User: The target is a putative cupredoxin-like copper-binding protein from Allobranchiibius, possibly just one domain of it: MTFTPGTYTFDVKNGGSATHALKIVGPGVDKSTSDIAAGKSATLTVTLKAGTYDVNCPVANHKMLGMDVKIKVA

The starting binder is a nanobody: QVQLQESGGGLVQPGGSLRLSCAASGRTSSSDSYSWFRQAPGKEREFVAVAFPGSFLSFYADSVQGRFTVSRDDAKNTVYLQMNSLKPEDTAVYYCAIDVYGSGGDEYTYWGQGTQVTVSA

Structure prediction before any mutation:
Amino acid sequence: MTFTPGTYTFDVKNGGSATHALKIVGPGVDKSTSDIAAGKSATLTVTLKAGTYDVNCPVANHKMLGMDVKIKVA
Amino acid sequence: QVQLQESGGGLVQPGGSLRLSCAASGRTSSSDSYSWFRQAPGKEREFVAVAFPGSFLSFYADSVQGRFTVSRDDAKNTVYLQMNSLKPEDTAVYYCAIDVYGSGGDEYTYWGQGTQVTVSA
């Protein structure tokens, strides 16, 4: 998934039945939403620089279950 | 080795709704991420939405917040974009994309050919 550098506001929606959160880690960013209950949303604002960011769910073992993606910023 | 086919675009009045579909074929996995991008004439392609692996998180560009919903059906290798409360500024070619993990550990992005959405009074 490829973005251009800039400031982004994301609406993060949990459409499932378990609690989730969204964490973004990379150049100049280490930021997470609070826990998001089933059916709820949270907003995350980040400034992305050129590089690669890890985007995952930090709740429990969800990252190890595959809730982990990379985004590329060029 | 993934092919994507978008469908469901068309002409709609402001305030209307459309549902886009993107069918994936070839080598796919539940750990792949699906996303939607759009490109209006004379503008750069911009992010719209992504369906996170593990099926239930999604995130959206601020410009579509509360109006668009992405969902995925991994059994059918299909992702959907439900677009409500459409505005003329939503007019664009909408592209589906999939990020897959290839052999050798590299991540690859595959793009569909796009489907036109036109919102006009």
């Amino acid at each position: 998934m490829t973005f251009t550098p800039g400031t982004y506001t994301f609406d993060v929606k949990n459409g499932g039945s378990a609690t989730h959160a969204l964490k973004i880690v990379g150049p100049g960013v280490d930021k997470s939403t609070s826990d998001i209950a089933a059916g709820k949303s949270a907003t995350l604002t980040v400034t992305l620089k050129a590089g690669t960011y890890d985007v995952n769910c930090p709740v429990a073992n969800h990252k190890m279950l595959g809730m982990d993606v990379k985004i590329k910023v060029a | 080795q993934v092919q994507l086919q978008e469908s469901g675009g068309g002409l709609v009045q402001p305030g209307g709704s459309l549902r886009l579909s993107c069918a994936a074929s070839g080598r796919t996995s539940s750990s792949d991420s699906y996303s939607w991008f759009r490109q209006a004439p004379g503008k750069e392609r911009e992010f719209v939405a992504v369906a996170f692996p593990g099926s239930f998180l999604s995130f959206y560009a601020d410009s579509v917040q509360g109006r668009f919903t992405v969902s995925r059906d991994d059994a059918k290798n299909t992702v959907y974009l439900q677009m409500n409360s459409l505005k003329p500024e939503d007019t664009a070619v909408y592209y589906c994309a999939i990020d897959v993990y290839g052999s050798g550990g590299d991540e690859y992005t595959y793009w569909g050919q796009g489907t036109q959405v036109t919102v006009s009074a």

Where do they meet?

Reply: Every structure and binding effect here is computed, not measured. Numbering runs sequentially along each chain, with no antibody scheme.

The nanobody's CDR2 and neighbouring framework run alongside a target strand. Binder Asp62, Tyr60, Ser58 and Phe56 form backbone hydrogen bonds with target Thr9, Asp11, Lys13 and Gly15, respectively. Binder Phe47, Phe52, Leu57 and Phe59 meet a mostly hydrophobic surface, while CDR3 reaches target Met1. This design is the first reference, and any candidate that improves on the reference takes its place.

User: Binder Ser58 pairs its backbone with target Lys13. What does S58T do?

Reply: The candidate is predicted to bind about as tightly, so the reference stays. Thr58 keeps the hydrogen bond, which needs no side-chain atoms, although binder Tyr60 loses its packing against target Asp11.

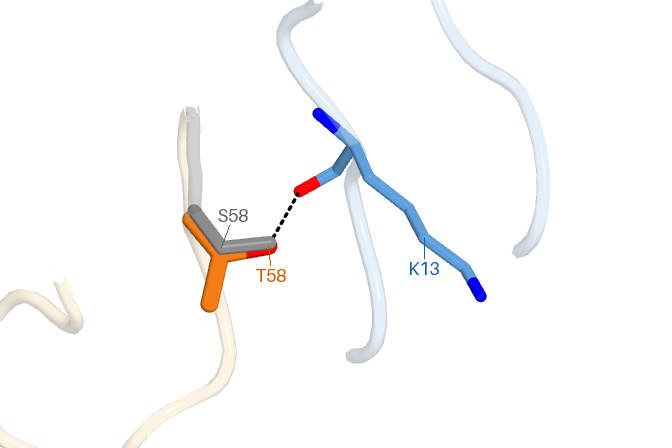
S58T beside target Lys13, with the old side chain gray, the new one orange and target residues blue. Each close-up shows one of several predicted models, with close polar atoms joined by dashes; a bond that most other predictions lack is treated as absent in the text.

User: Binder Phe56 bonds to the backbone of target Gly15. What about F56V?

Reply: Predicted binding is essentially unchanged, and Phe56 stays. Valine keeps that bond and adds a backbone bond and packing with target Gly16, while binder Leu57 trades target His20 for Val12. The aromatic ring seems dispensable.

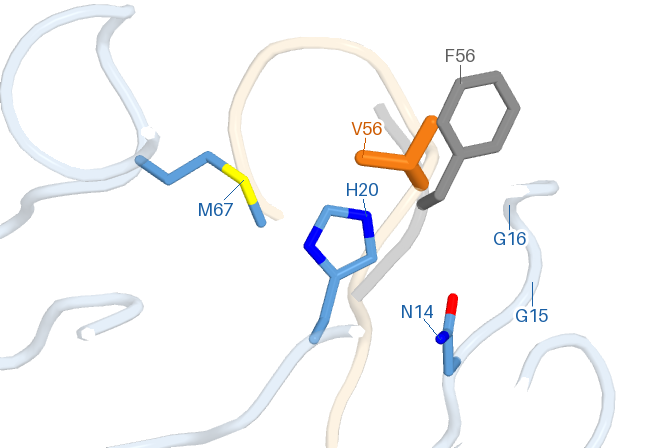
F56V with target Asn14, Gly15, Gly16 and His20.

User: Tyr101, in CDR3, has no steady contact with the target. How does Y101K fare?

Reply: It is predicted to bind more tightly and becomes the reference. Lys101 only grazes target Asp68, but binder Glu107 now rests against target Lys70 and bonds to its backbone, and binder Leu57 gains target Val12. A positive charge near Asp68 may help, or CDR3 may simply settle better.

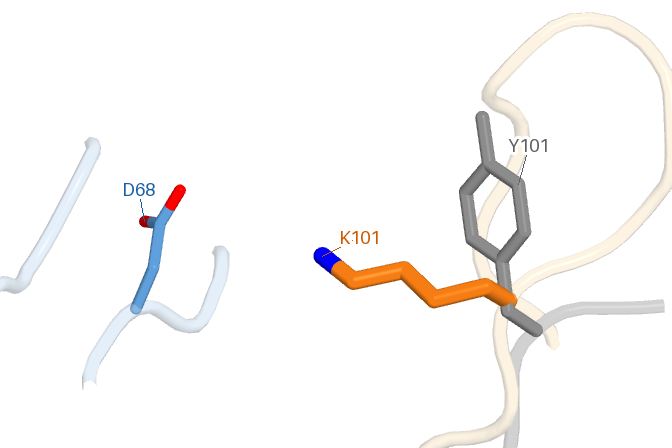
Y101K near target Asp68.

User: Back at binder Ser58 and its backbone bond to target Lys13, what about S58N?

Reply: No real change in binding is predicted, so serine remains. Asn58 makes the same bond, again suggesting that the main chain does the work.

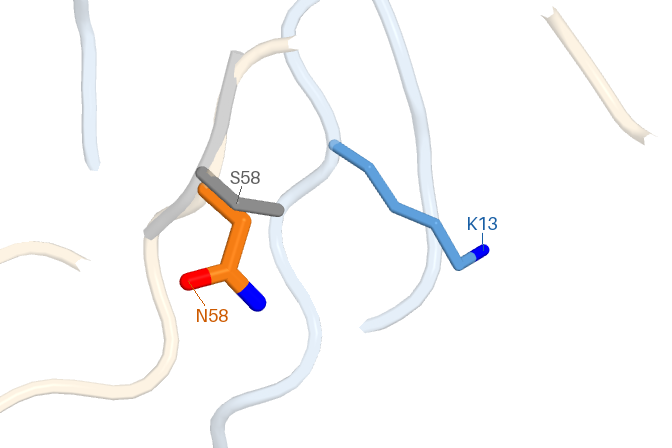
S58N beside target Lys13.

User: Phe52, in CDR2, lies against target Leu22, Val55 and Val69. What happens with F52D?

Reply: This candidate is predicted to bind more weakly and is set aside. It has no reliable placement on the target, so its contacts cannot be read. A short, charged side chain probably cannot stand in for a ring among greasy residues.

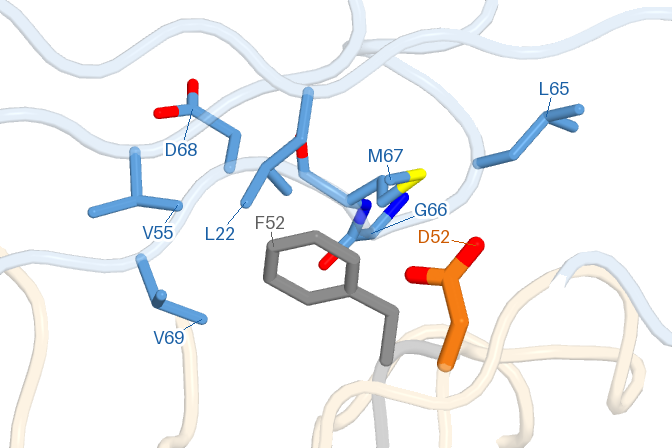
F52D with target Leu22, Val55, Met67 and Val69.

User: Ser33, in CDR1, just brushes target Asp68 and Val69. And S33K?

Reply: Weaker binding is predicted, so Ser33 is retained. Lys33 touches both residues, forming a salt bridge with Asp68 and a hydrogen bond to its backbone. However, binder Glu107 loses its bond to target Lys70. The lysine may disturb CDR3, and an exposed salt bridge often barely repays the cost of shedding water.

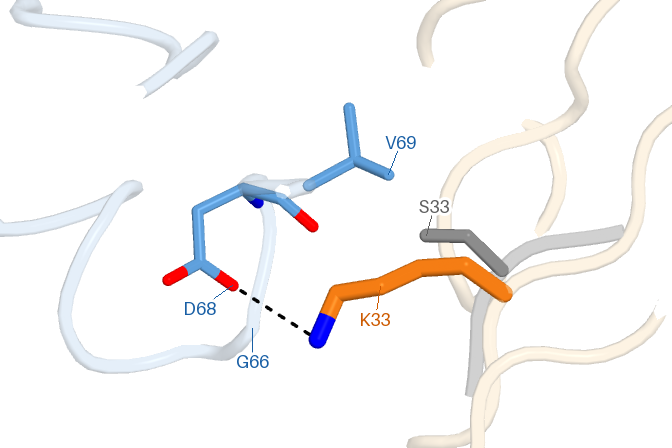
S33K with target Gly66, Asp68 and Val69.

User: With Lys101 present, binder Ser58 still pairs with target Lys13. What does S58T do in this setting?

Reply: Predicted binding again holds level, and the reference stands. The backbone bond persists, as it does with each small polar residue tried here.

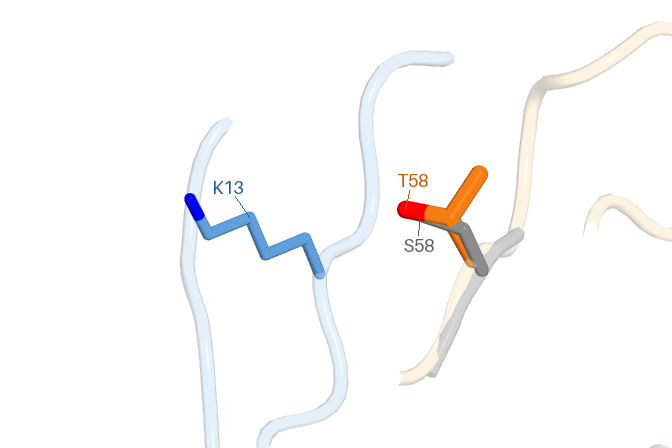
S58T next to target Lys13.

User: Binder Leu57 contacts target Val12, Asn14, His20 and Met67. What about L57D?

Reply: It is predicted to bind much more weakly and is dropped. No dependable binding arrangement emerges. Aspartate resembles leucine in outline, but likely pays heavily for bringing a charge into a partly hydrophobic niche.

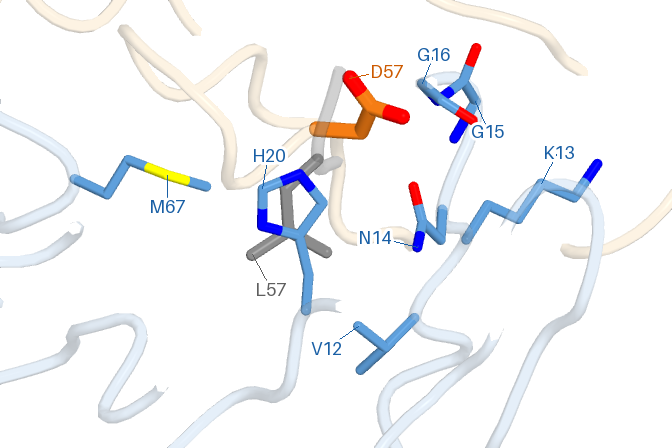
L57D laid onto the earlier design's pose, with target Val12, Asn14, His20 and Met67.

User: And L57I, at that same leucine?

Reply: This one is predicted to bind about as well, which leaves leucine in place. Ile57 holds target His20 and Met67 but not Val12 or Asn14, and binder Phe37 and Tyr60 lose some packing. Similar hydrophobic bulk appears sufficient despite the different branching.

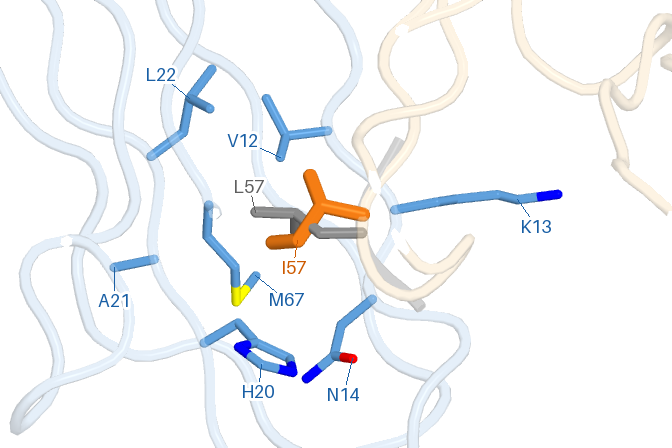
L57I with target Val12, Asn14, His20 and Met67.

User: How does L57Q compare in that niche?

Reply: The prediction is much weaker binding, so it is not kept. Its position on the target is uncertain. Glutamine is uncharged, which suggests that polarity itself is poorly tolerated here.

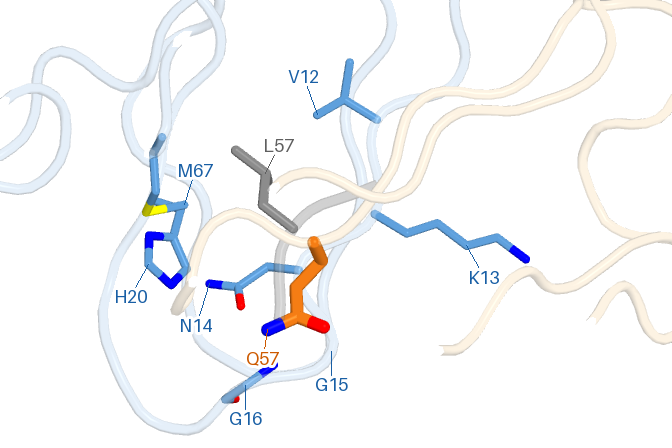
L57Q laid onto the earlier design's pose, with target Val12, Asn14, His20 and Met67.

User: Returning to binder Phe52, against target Leu22, Val55 and Val69, what does F52K give?

Reply: It is predicted to bind far more weakly, with no trustworthy docked structure, and Phe52 stays. Both charges fare poorly, so this patch probably needs a nonpolar partner.

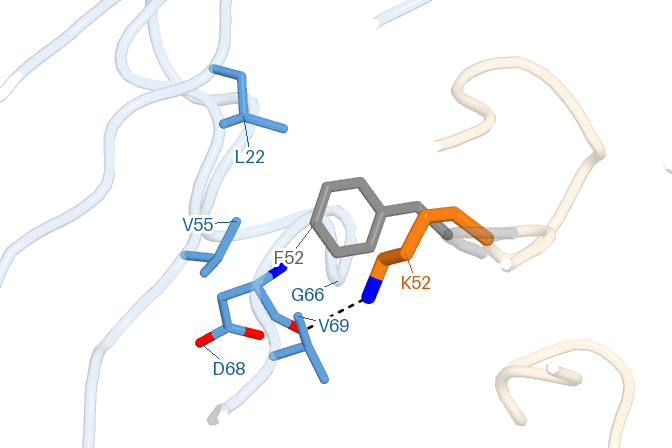
F52K with target Leu22, Val55 and Val69.

User: Ser55, in CDR2, makes no lasting target contact. What about S55D?

Reply: Tighter binding is predicted, and the reference now carries Asp55 along with Lys101. The aspartate nestles against target Gly16 and His20, bonding to the backbones of Ser17 and Ala18 and the side chains of Ser17 and His20. This loop seems to offer hydrogen-bond donors well placed for a carboxylate, outweighing small contact losses at binder Phe56 and Leu57.

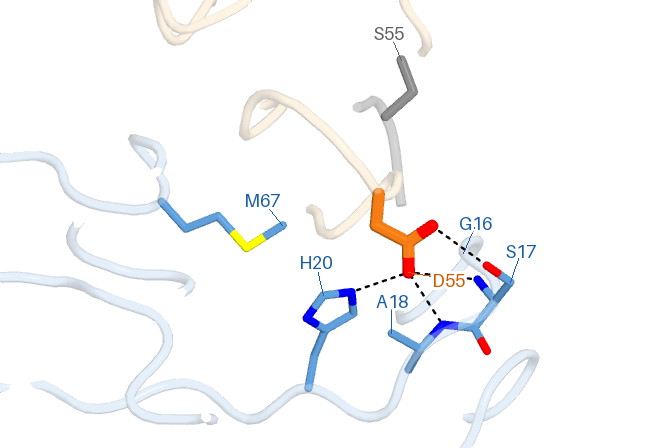
S55D with target Gly16, Ser17, Ala18 and His20, the old binder laid onto the new pose.

User: Binder Phe56 now touches target Gly15 and Gly16, keeping its backbone bond to Gly15. What does F56I do?

Reply: The candidate is predicted to bind more weakly and is passed over. Ile56 bonds to both glycine backbones and touches target His20, but binder Asp55 loses its Gly16 packing and its bonds to Ser17. The similarly branched valine is neutral before Asp55 arrives, so the cost may lie in unsettling that neighbour.

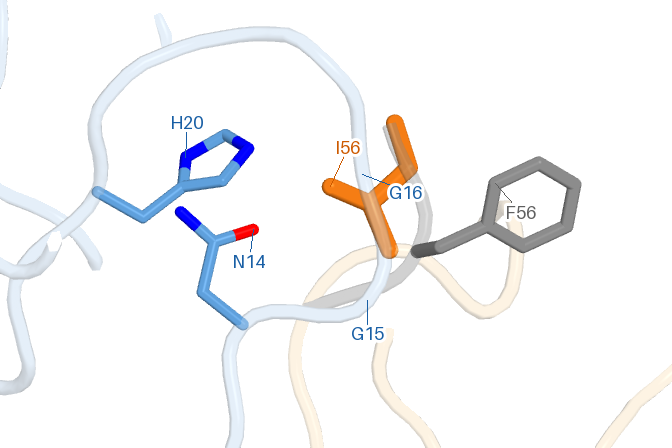
F56I with target Gly15, Gly16 and His20.

User: And F56Q, for the same phenylalanine beside those glycines?

Reply: It is predicted to bind more tightly, so Gln56 joins the reference. Glutamine keeps the bond and packing with target Gly15. Binder Ser33 gains target Val69, while Pro53 loses target Gly66 and Asp55 loses its bond to the Ser17 side chain. These shifts do not clearly explain the gain, though a flexible polar residue may suit this loop edge.

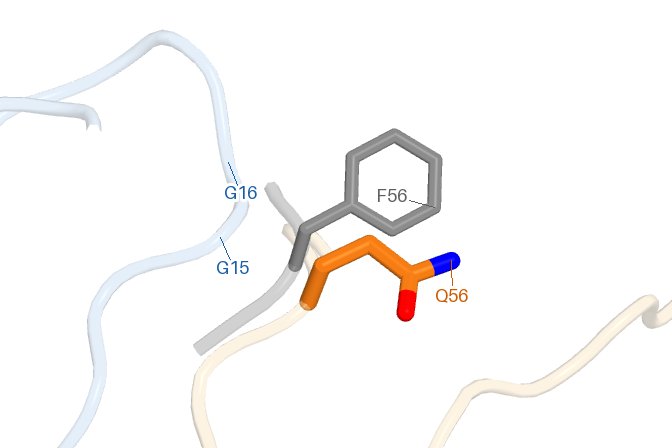
F56Q with target Gly15 and Gly16.

User: Binder Gly54 has no stable contact with the target. What happens with G54F?

Reply: Binding is predicted to tighten, and Phe54 is carried forward. Its ring settles against target His20, His62, Leu65 and Met67, while binder Pro53 regains target Gly66. It probably covers a surface that glycine, lacking a side chain, leaves bare.

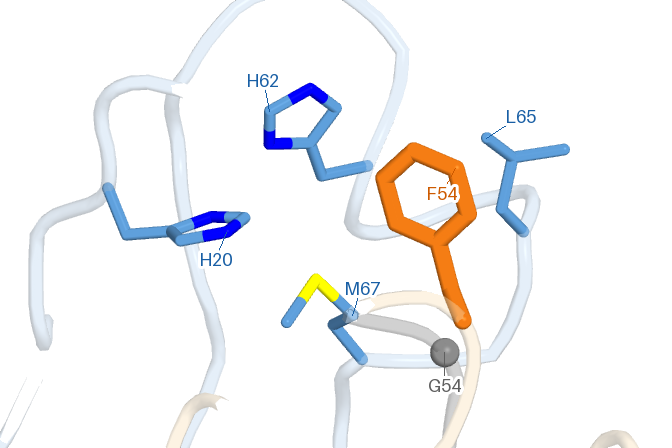
G54F with target His20, His62, Leu65 and Met67.

User: Binder Pro53 rests on target Gly66. How about P53R?

Reply: That replacement is predicted to make the nanobody bind much more weakly, so proline stays. Arg53 only skims target Gly66 and Met67, and binder Lys101 loses a hydrogen bond to the backbone of target Asp68. Proline's rigidity may hold CDR2 in shape, or arginine may be too bulky; this candidate cannot distinguish the two.

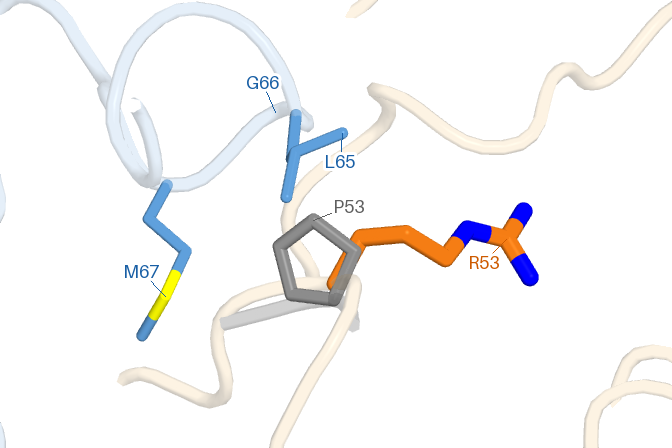
P53R with target Leu65, Gly66 and Met67.

User: Binder Leu57 now sits against target Asn14, His20 and Met67. What about L57A?

Reply: Much weaker binding is predicted, and leucine is retained. Ala57 reaches only His20, and binder Phe52 loses target Val55 and Asp68, although Asp55 gains bonds to the target loop. Being nonpolar is apparently not enough: the residue must also fill the space.

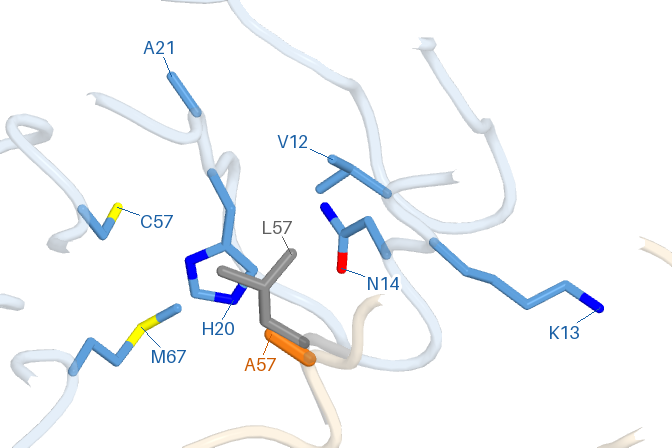
L57A with target Asn14, His20 and Met67.

User: Binder Phe59 lies against target Phe10, Val12, Leu22 and Val55. What does F59M do?

Reply: It is predicted to bind far more weakly and is not adopted. The nanobody docks differently, with Met59 against target Phe3, Tyr8 and Phe10. Methionine is hydrophobic too, so the broad, rigid ring may be what anchors the original arrangement.

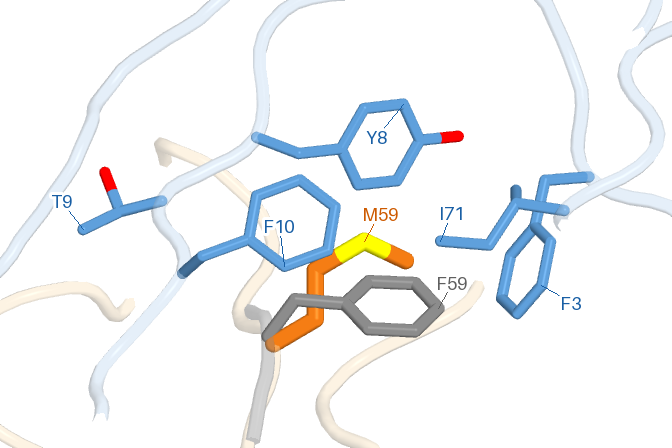
F59M with target Phe3, Tyr8 and Phe10, the old binder laid onto the new pose.

User: Which design comes out best overall?

Reply: The one carrying G54F/S55D/F56Q/Y101K. It is predicted to bind much more tightly than the starting nanobody, with a confidently modelled interface.

Its sequence is: QVQLQESGGGLVQPGGSLRLSCAASGRTSSSDSYSWFRQAPGKEREFVAVAFPFDQLSFYADSVQGRFTVSRDDAKNTVYLQMNSLKPEDTAVYYCAIDVKGSGGDEYTYWGQGTQVTVSA

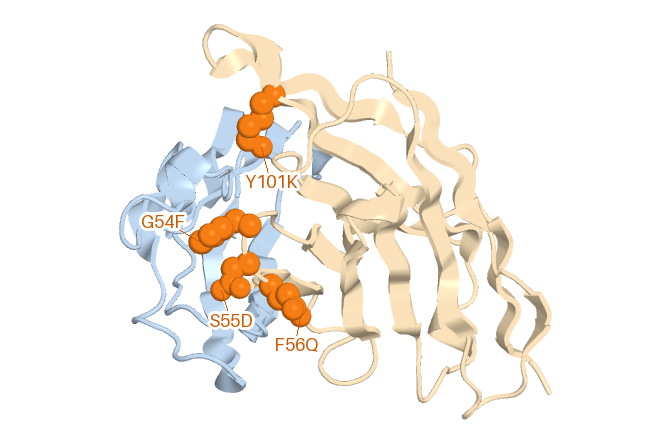
The final complex, with the target pale blue, the binder pale orange and side chains that differ from the start as orange spheres.

User: What does this target want from a binder?

Reply: The predictions favor a hydrophobic centre supplied by CDR2: phenylalanines at binder positions 52 and 59 over target Leu22 and Val55, leucine or isoleucine at 57 against target His20 and Met67, and another phenylalanine at 54 reaching target His62 and Leu65. Proline at 53 is worth preserving.

Around that centre, they favor polar contacts. Binder Asp55 engages the target loop from Gly16 to His20, glutamine does best of the residues tried at 56, and Lys101 sits by target Asp68. Backbone pairing along the target strand from Thr9 to Lys13 persists in the best design, with serine, threonine and asparagine about equal at binder position 58.

They disfavor charge at binder position 52, polar or undersized residues at 57, methionine at 59, arginine at 53 and isoleucine at 56 beside Asp55. Lysine at 33 is also best avoided, since even a new salt bridge can come with weaker predicted binding.